# Interface mutations in a nanobody designed against a bacterial cyclophilin-like domain

The starting design is a 116-residue nanobody (VHH), modelled with all three complementarity-determining regions (CDRs) against the loops and strands of a bacterial cyclophilin-like domain-containing protein.

Target sequence: MPLMPQTTFAQQQTPSNGQERGMNISMLAGDKVVMFHLEDSATTRDFVAMLPLELTLEDYAATEKIGTLPRKLDVSGAAAGSTPVEGDIAYYAPWGNLAIYHKGFEYSPGLVRLGRIESGIETIRKPGAVAVRFEVAKD

Starting nanobody: EVQLVESGGGLVQPGRSLTLSCAASGFTFSDTLMGWYRQAPGKQRELVAAIFEIFIYYADSVKGRFTISRDNAKNSIYLQMNSLRPEDTALYYCAADLEGEVDKYWGQGTQVTVSS

Computed backbone of the complex, before any changes:
């Protein structure tokens, strides 16, 4: 009588080092859609946990649109600040606002980078306040 | 009216220490990012240190020598400057980054001169 060996595999997860660490979100602005890719961090996870989220974004300086979040985000492990570049989406801890950059700006203490615009930046460049809705993007 | 008043500048020898102070009024101090900037003759104003809650920033040129601190009860920030060098010679400004304002608010500055 042949004995067949029983093989039981515990699924071992190797440390992930790629794309899976981030999350994709969309921003609806009327008939326009802006897509973002967010890095994996305590801050981005806390932001995604409040989605879907409606905001009014307003122009701030000639560099960005901003919108105040309904609560402060978890900034555990964040760097002391960042130097934003065109296409960045970030959280400015001192004011508790989201900031979406269509031009670069100087080093900003308290600015926590969240991720990047993947498409639709022209909606961010267009002058004027805009009502928007942020949602987790479907795979 | 927003007011920022720096003090504590002076002439010191290389290697010595100074403490700068900035007294603030006219805004909610504890909720405001505060900073120290400096401007040497012929140069642009540069950020030296900034403080808001857990966020503390130092320029690379001053890390390990300068310490920013904050006392919300006195509406004040401080800059402890140790191991001063001739290249630290500048007019030092207190700055406040008030919510909704594009421009920072500035004090009049206090001169620090490091020379033998």
């Amino acid at each position: 009588m042949p004995l067949m060996p029983q093989t039981t595999f515990a699924q071992q997860q190797t440390p992930s080092n790629g794309q899976e660490r981030g999350m994709n979100i969309s921003m609806l602005a009327g008939d326009k859609v802006v897509m973002f890719h967010l890095e994996d961090s305590a801050t981005t996870r806390d932001f995604v946990a409040m989605l879907p989220l409606e905001l009014t974004l307003e122009d701030y300086a000639a560099t960005e649109k901003i919108g105040t979040l309904p609560r402060k985000l978890d900034v555990s492990g964040a760097a002391a600040g960042s130097t934003p570049v065109e296409g960045d989406i970030a959280y400015y801890a001192p004011w508790g606002n989201l900031a979406i950059y269509h031009k670069g700006f100087e080093y900003s203490p308290g600015l926590v980078r969240l991720g990047r615009i993947e498409s639709g930046i022209e909606t961010i460049r267009k002058p004027g306040a805009v009502a928007v809705r942020f949602e987790v993007a479907k795979d | 009216e927003v007011q920022l008043v720096e003090s504590g500048g002076g002439l010191v020898q290389p290697g010595r220490s100074l403490t700068l102070s900035c007294a603030a009024s006219g805004f909610t101090f504890s909720d405001t990012l505060m900073g120290w900037y400096r401007q040497a003759p012929g140069k642009q104003r540069e950020l030296v240190a900034a403080i808001f809650e857990i966020f503390i920033y130092y320029a690379d040129s001053v890390k390990g020598r300068f310490t920013i601190s904050r006392d919300n009860a006195k509406n004040s920030i401080y800059l402890q400057m140790n191991s001063l060098r001739p290249e630290d010679t500048a007019l030092y400004y207190c700055a406040a980054d008030l919510e909704g304002e594009v421009d920072k608010y500035w004090g009049q500055g206090t001169q620090v001169t490091v020379s033998s």

Residues are numbered sequentially along each chain, not by an antibody scheme. The binder's Leu33, Leu47, Ala50, Phe52 and Tyr57 gather around target Pro94 and Pro109, while its Ile54 and Phe55 reach target Val75. In CDR3, Asp97, Glu99, Glu101 and Val102 face an aromatic patch formed by target Tyr60, Tyr92 and Trp95.

All structures and binding changes described here come from computation, not from laboratory measurement. Each mutant is compared with the parent sequence, the best design at that point, and only improvements are carried forward.

## CDR3 and the aromatic patch

D97I replaces the binder aspartate that hydrogen-bonds to target Tyr92. Predicted affinity is lower. The isoleucine rests against target Trp95, but the hydrogen bond is gone and binder Ile54 loses target Val75. The new hydrophobic contact apparently cannot make up for the polar one.

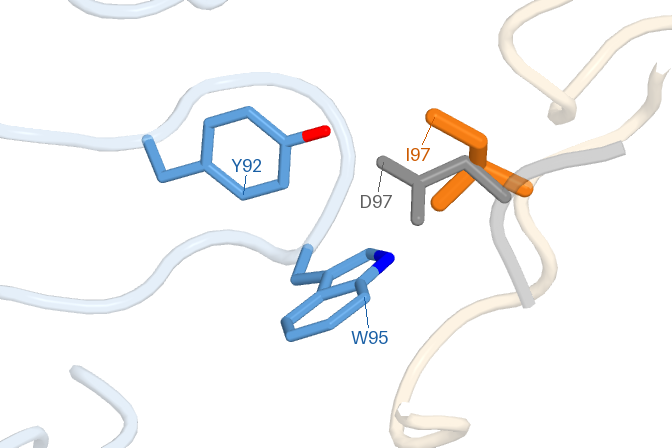
D97I is shown near target Tyr92 and Trp95, with the old side chain in gray, the new one in orange and target residues in blue. These views use one predicted model apiece and draw its polar contacts as dashes; some don't hold up in repeat predictions, and the text doesn't count them.

D97T offers target Tyr92 a hydroxyl in place of the same carboxylate. Computed binding goes down sharply. The mutant cannot be placed on the target with confidence, which suggests that polarity alone does not reproduce the aspartate's charge or geometry.

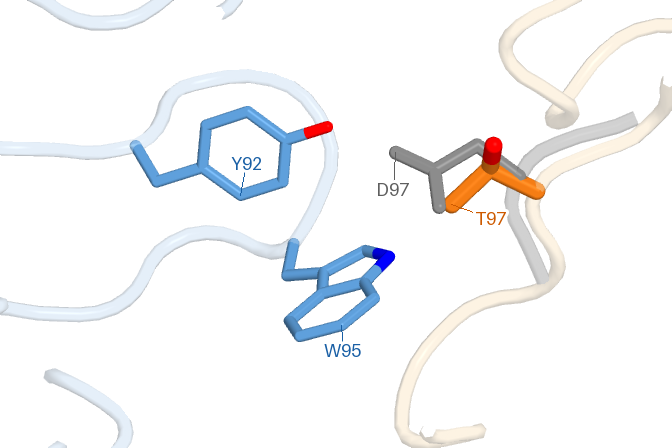
D97T is shown beside target Tyr92 and Trp95.

V102M lengthens the binder side chain that lies against target Tyr60. Predicted affinity is essentially unchanged, and the parent keeps its valine. Methionine touches the same ring, so either nonpolar residue seems adequate.

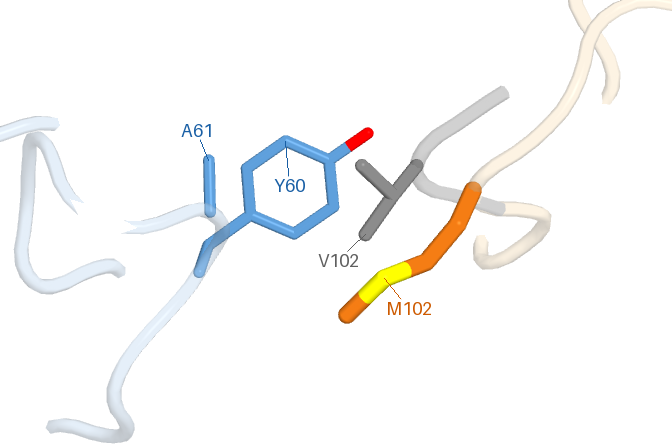
V102M appears with target Tyr60 and Ala61.

G100F adds an aromatic ring where the binder's glycine only grazes target Trp95. The mutation is predicted to strengthen binding and enters the parent sequence. Phe100 contacts target Tyr92, Trp95, Ser108 and Leu111 and makes a backbone hydrogen bond to target Tyr60. Binder Glu101 now lies against target Tyr101 and hydrogen-bonds to it, although it also nears the like charge of target Glu64, and binder Glu99 draws back from Trp95. The gain probably comes from filling a largely hydrophobic pocket that glycine leaves empty.

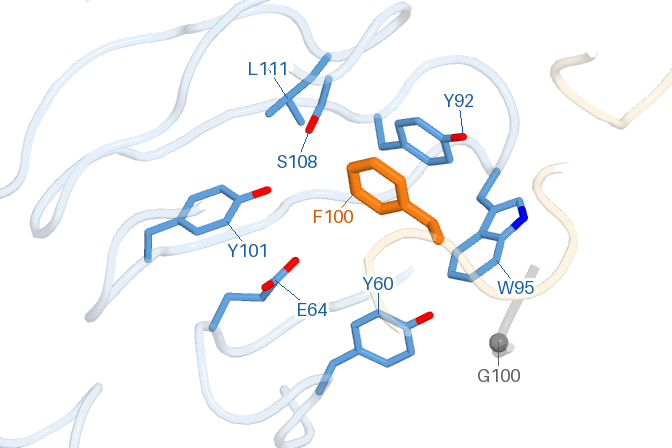
G100F is shown among target Tyr60, Glu64, Tyr92, Trp95, Tyr101, Ser108 and Leu111, with the old binder superimposed on the new pose.

In this new parent, D97A removes the carboxylate bonded to target Tyr92. It is predicted to destabilize the complex severely, and no reliable pose emerges. All three replacements of binder Asp97 thus point to a need for its hydrogen-bonding carboxylate.

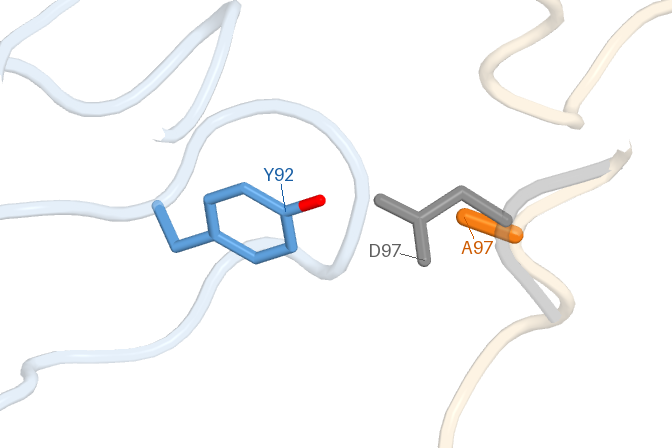
D97A is drawn next to target Tyr92.

V102E puts a charge where the binder's valine touches target Tyr60 and Ala61. Predicted affinity is far lower. The glutamate hardly reaches Tyr60, the bond from binder Asp97 to target Tyr92 disappears, and binder Phe100 trades target Ser108 for packing against target Tyr60 and Ala99. A carboxylate is probably ill suited to this nonpolar contact, and the disturbance seems to spread along the loop.

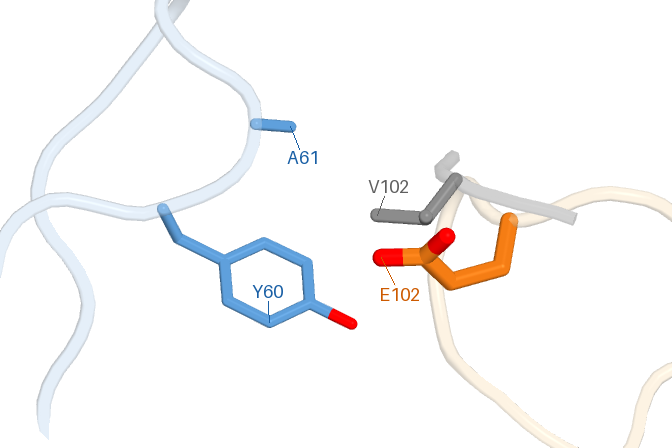
V102E is shown with target Tyr60 and Ala61.

## CDR2 and position 99 of CDR3

Y57K exchanges the binder ring resting on target Tyr107 for a flexible, positively charged chain. This is predicted to weaken binding greatly. The pose is too uncertain for contacts to be assigned, but loss of ring-to-ring packing is a plausible cause.

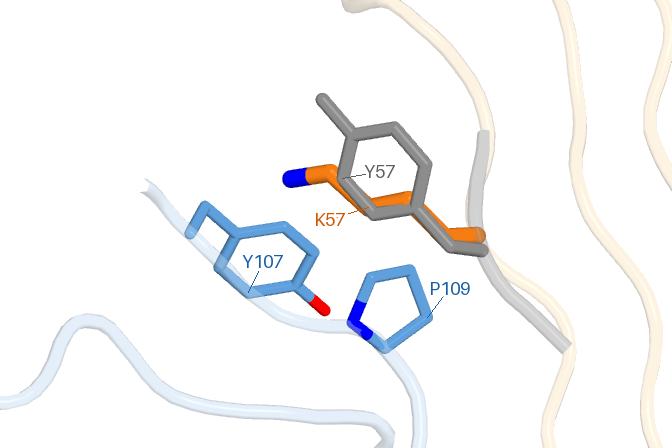
Y57K appears beside target Tyr107 and Pro109.

I56V trims one carbon from a binder residue that only brushes target Ala80. Computed binding holds steady, and the mutation is not retained. Valine makes the same marginal contact, consistent with a minor role at the interface.

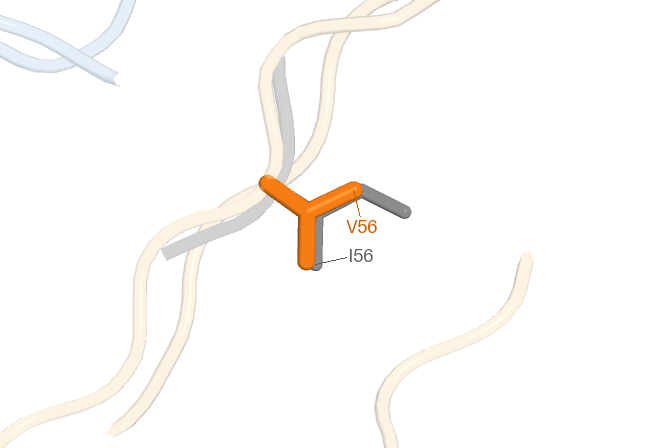
I56V is shown with no target residue near enough to draw.

Y57H presents target Tyr107 with a smaller ring than the binder's tyrosine. Predicted affinity is about the same, so Tyr57 stays. Histidine keeps the packing and adds a hydrogen bond to Tyr107, while binder Leu33 loses target Pro94. These changes may offset each other, or the ring itself may be what matters.

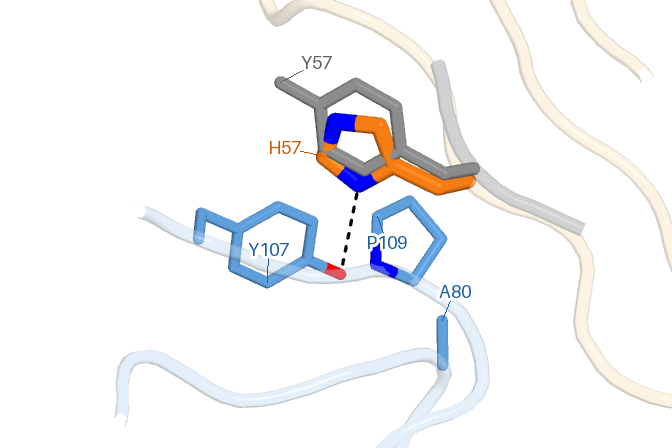
Y57H is drawn with target Ala80, Tyr107 and Pro109.

In CDR3, E99I replaces a glutamate in glancing contact with target Tyr60 and Trp95. Computed binding goes down. Isoleucine finds no consistent partner, binder Phe100 loses target Leu111, and binder Glu101 no longer packs against target Tyr101. The cost is probably indirect, with the branched hydrophobic residue altering how the loop presents its neighbors.

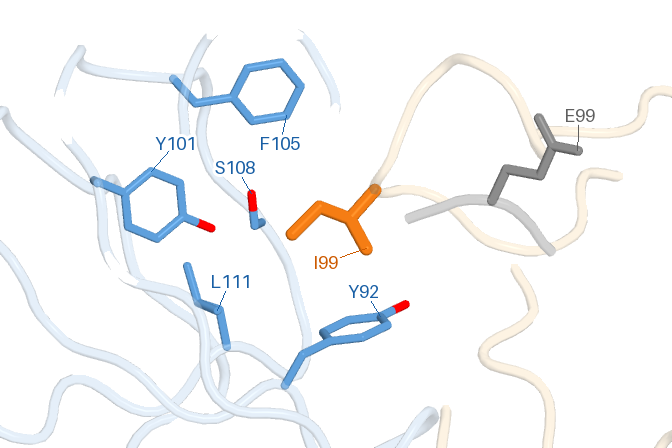
E99I is shown with target Tyr92, Tyr101, Phe105, Ser108 and Leu111, with the old binder overlaid on the new pose.

F55M substitutes a flexible thioether for the CDR2 ring that touches target Val75, Ala80, Ala93, Gly110 and Val112. The mutation is predicted to stabilize the complex, and the parent becomes F55M/G100F. Methionine keeps only Val75, Ala80 and Gly110 of those partners, while binder framework residue Leu47 gains target Tyr107. A slimmer side chain may let this face of the nanobody settle more comfortably, even though it touches less itself.

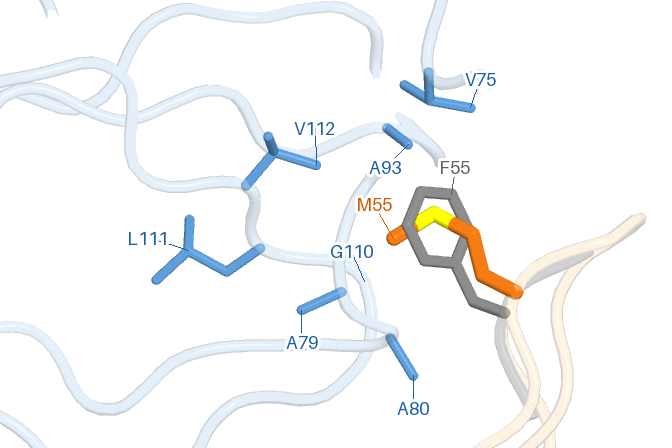
F55M is shown among target Val75, Ala80, Ala93, Gly110, Val112 and their neighbors.

Y57F removes the hydroxyl from the binder ring lying against target Tyr107. There is no appreciable change in predicted affinity, and the parent is kept. Phenylalanine preserves the contact. Taken with the histidine and lysine mutants, this suggests that the ring is important and the hydroxyl dispensable.

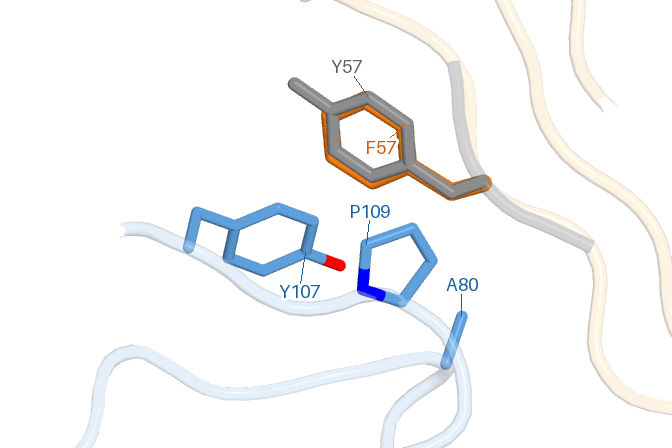
Y57F appears with target Ala80, Tyr107 and Pro109.

F52V shrinks the binder residue covering target Ala93 and Pro94. Computed binding falls steeply. Valine reaches only Pro94, and the binder also loses Leu47 packing with target Pro109, the Asp97 bond to target Tyr92, and Glu101 packing with target Tyr101. A new salt bridge from binder Glu53 to target Lys72 and packing of binder Phe100 against target Tyr60 do not compensate. The large ring probably helps to seat the whole interface.

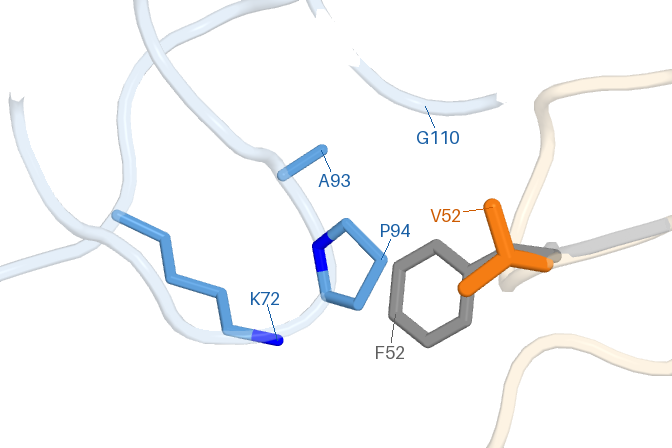
F52V is drawn beside target Lys72, Ala93, Pro94 and Gly110.

F52P places proline at the same position over target Ala93 and Pro94. Predicted affinity is again much lower, and the model yields no dependable pose. Like valine, proline lacks the broad aromatic surface, and it may also distort the CDR2 backbone.

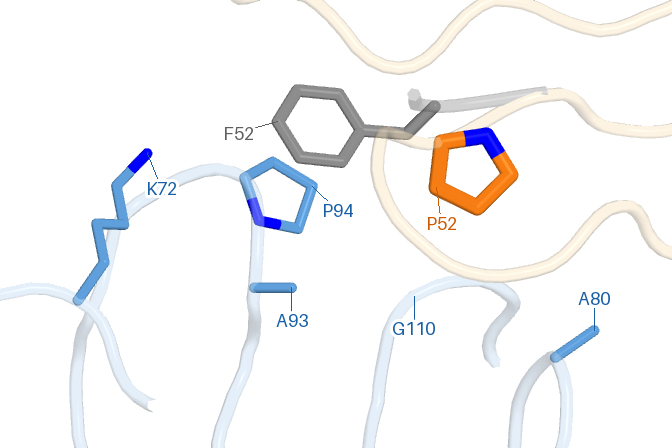
The F52P mutant is superimposed on the parent's pose near target Lys72, Ala80, Ala93, Pro94 and Gly110.

## The flanks of the CDR3 tip

L98D introduces a negative charge at a binder residue that only skims target Trp95. The mutation is predicted to weaken binding substantially. Aspartate is just as peripheral, but binder Phe100 shifts from target Ser108 toward target Tyr60, Glu64 and Ile66, and binder Glu101 loses its packing with target Tyr101. Leucine may support the loop's shape, which another carboxylate in an already acidic stretch could upset.

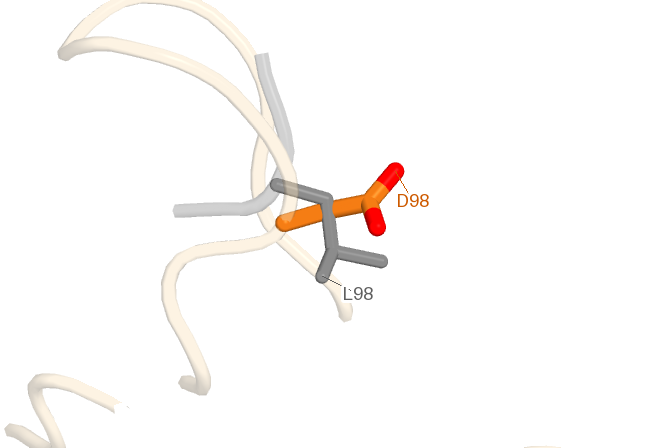
L98D is shown without target residues, as none lies close enough to draw.

V102P constrains the binder backbone where valine meets target Tyr60. Computed binding drops markedly. Proline scarcely contacts that ring, and although binder Glu99 regains target Trp95, binder Phe100 loses its backbone hydrogen bond to Tyr60 and its contacts with target Tyr92 and Ser108. Proline likely forces a loop conformation that partly unseats Phe100.

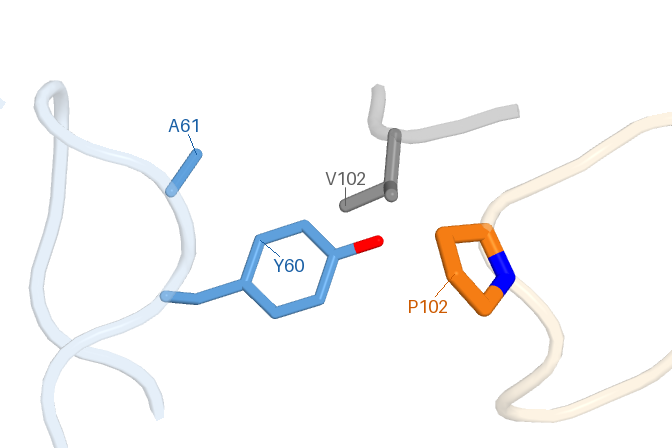
V102P appears next to target Tyr60 and Ala61.

## The surface around target Ala80 and Gly110

M55L puts a branched side chain where the binder's methionine touches target Val75, Ala80 and Gly110. Predicted affinity is higher, and leucine is carried forward. Its partners are the same, so the contacts do not explain the gain. Being less flexible, leucine may give up less conformational freedom on binding.

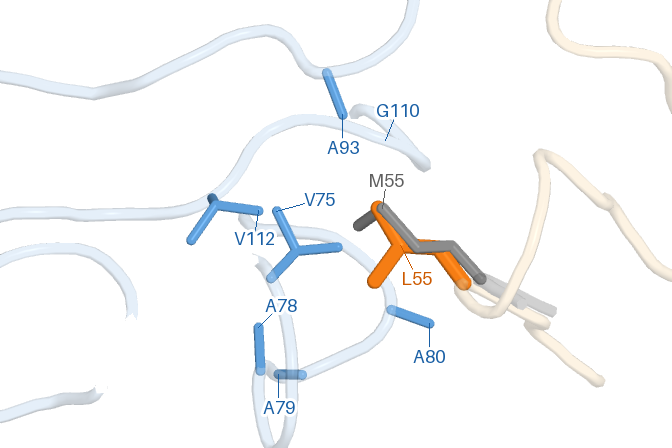
M55L is shown among target Val75, Ala80, Gly110 and nearby residues.

L33F enlarges the CDR1 residue that rests on target Pro94 and Pro109. The complex is predicted to be much less stable. The ring keeps both prolines and adds target Ala80 and Gly110, while binder Ile54, Leu55 and Glu99 pick up target Ser76, Ala78 and Trp95, respectively. However, binder Leu47 and Ala50 both leave Pro109, and Leu47 also loses target Tyr107. The extra bulk probably lifts this part of the nanobody off the target loop.

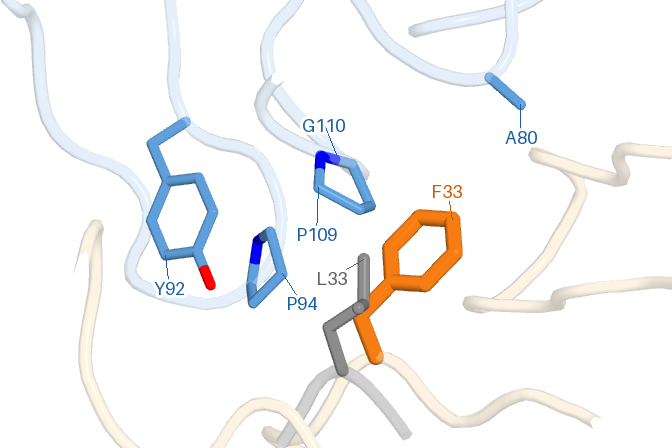
L33F is drawn with target Ala80, Tyr92, Pro94, Pro109 and Gly110.

## The complete interface

The best design is F55L/G100F relative to the start, with far higher predicted affinity and a confidently modelled interface.

Final nanobody: EVQLVESGGGLVQPGRSLTLSCAASGFTFSDTLMGWYRQAPGKQRELVAAIFEILIYYADSVKGRFTISRDNAKNSIYLQMNSLRPEDTALYYCAADLEFEVDKYWGQGTQVTVSS

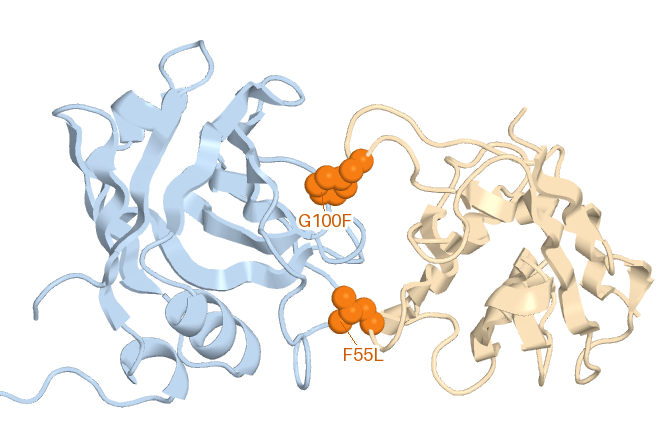
The final complex is shown with the target in pale blue, the binder in pale orange and the side chains changed by F55L/G100F as orange spheres.

The predictions favor a binder that engages both the target's aromatic patch and its nonpolar surface around Pro94 and Pro109. In CDR3, this means phenylalanine at 100 against target Tyr92, Trp95 and Leu111, aspartate at 97 to hydrogen-bond with Tyr92, and valine or methionine at 102 against target Tyr60. Elsewhere in the binder, they favor phenylalanine at 52, leucine at 33, an aliphatic residue at 55 (leucine over methionine), and a ring at 57 facing target Tyr107, where tyrosine, phenylalanine and histidine fare alike.

They argue against proline at binder positions 52 and 102, a smaller residue at 52, added bulk at 33, lysine at 57, and acidic residues at 98 or 102. Binder Leu98 and Glu99 appear worth keeping despite their slight contact with the target. Added contacts alone do not ensure higher predicted affinity, particularly when the binder loses its hold on target Tyr92 or Pro109.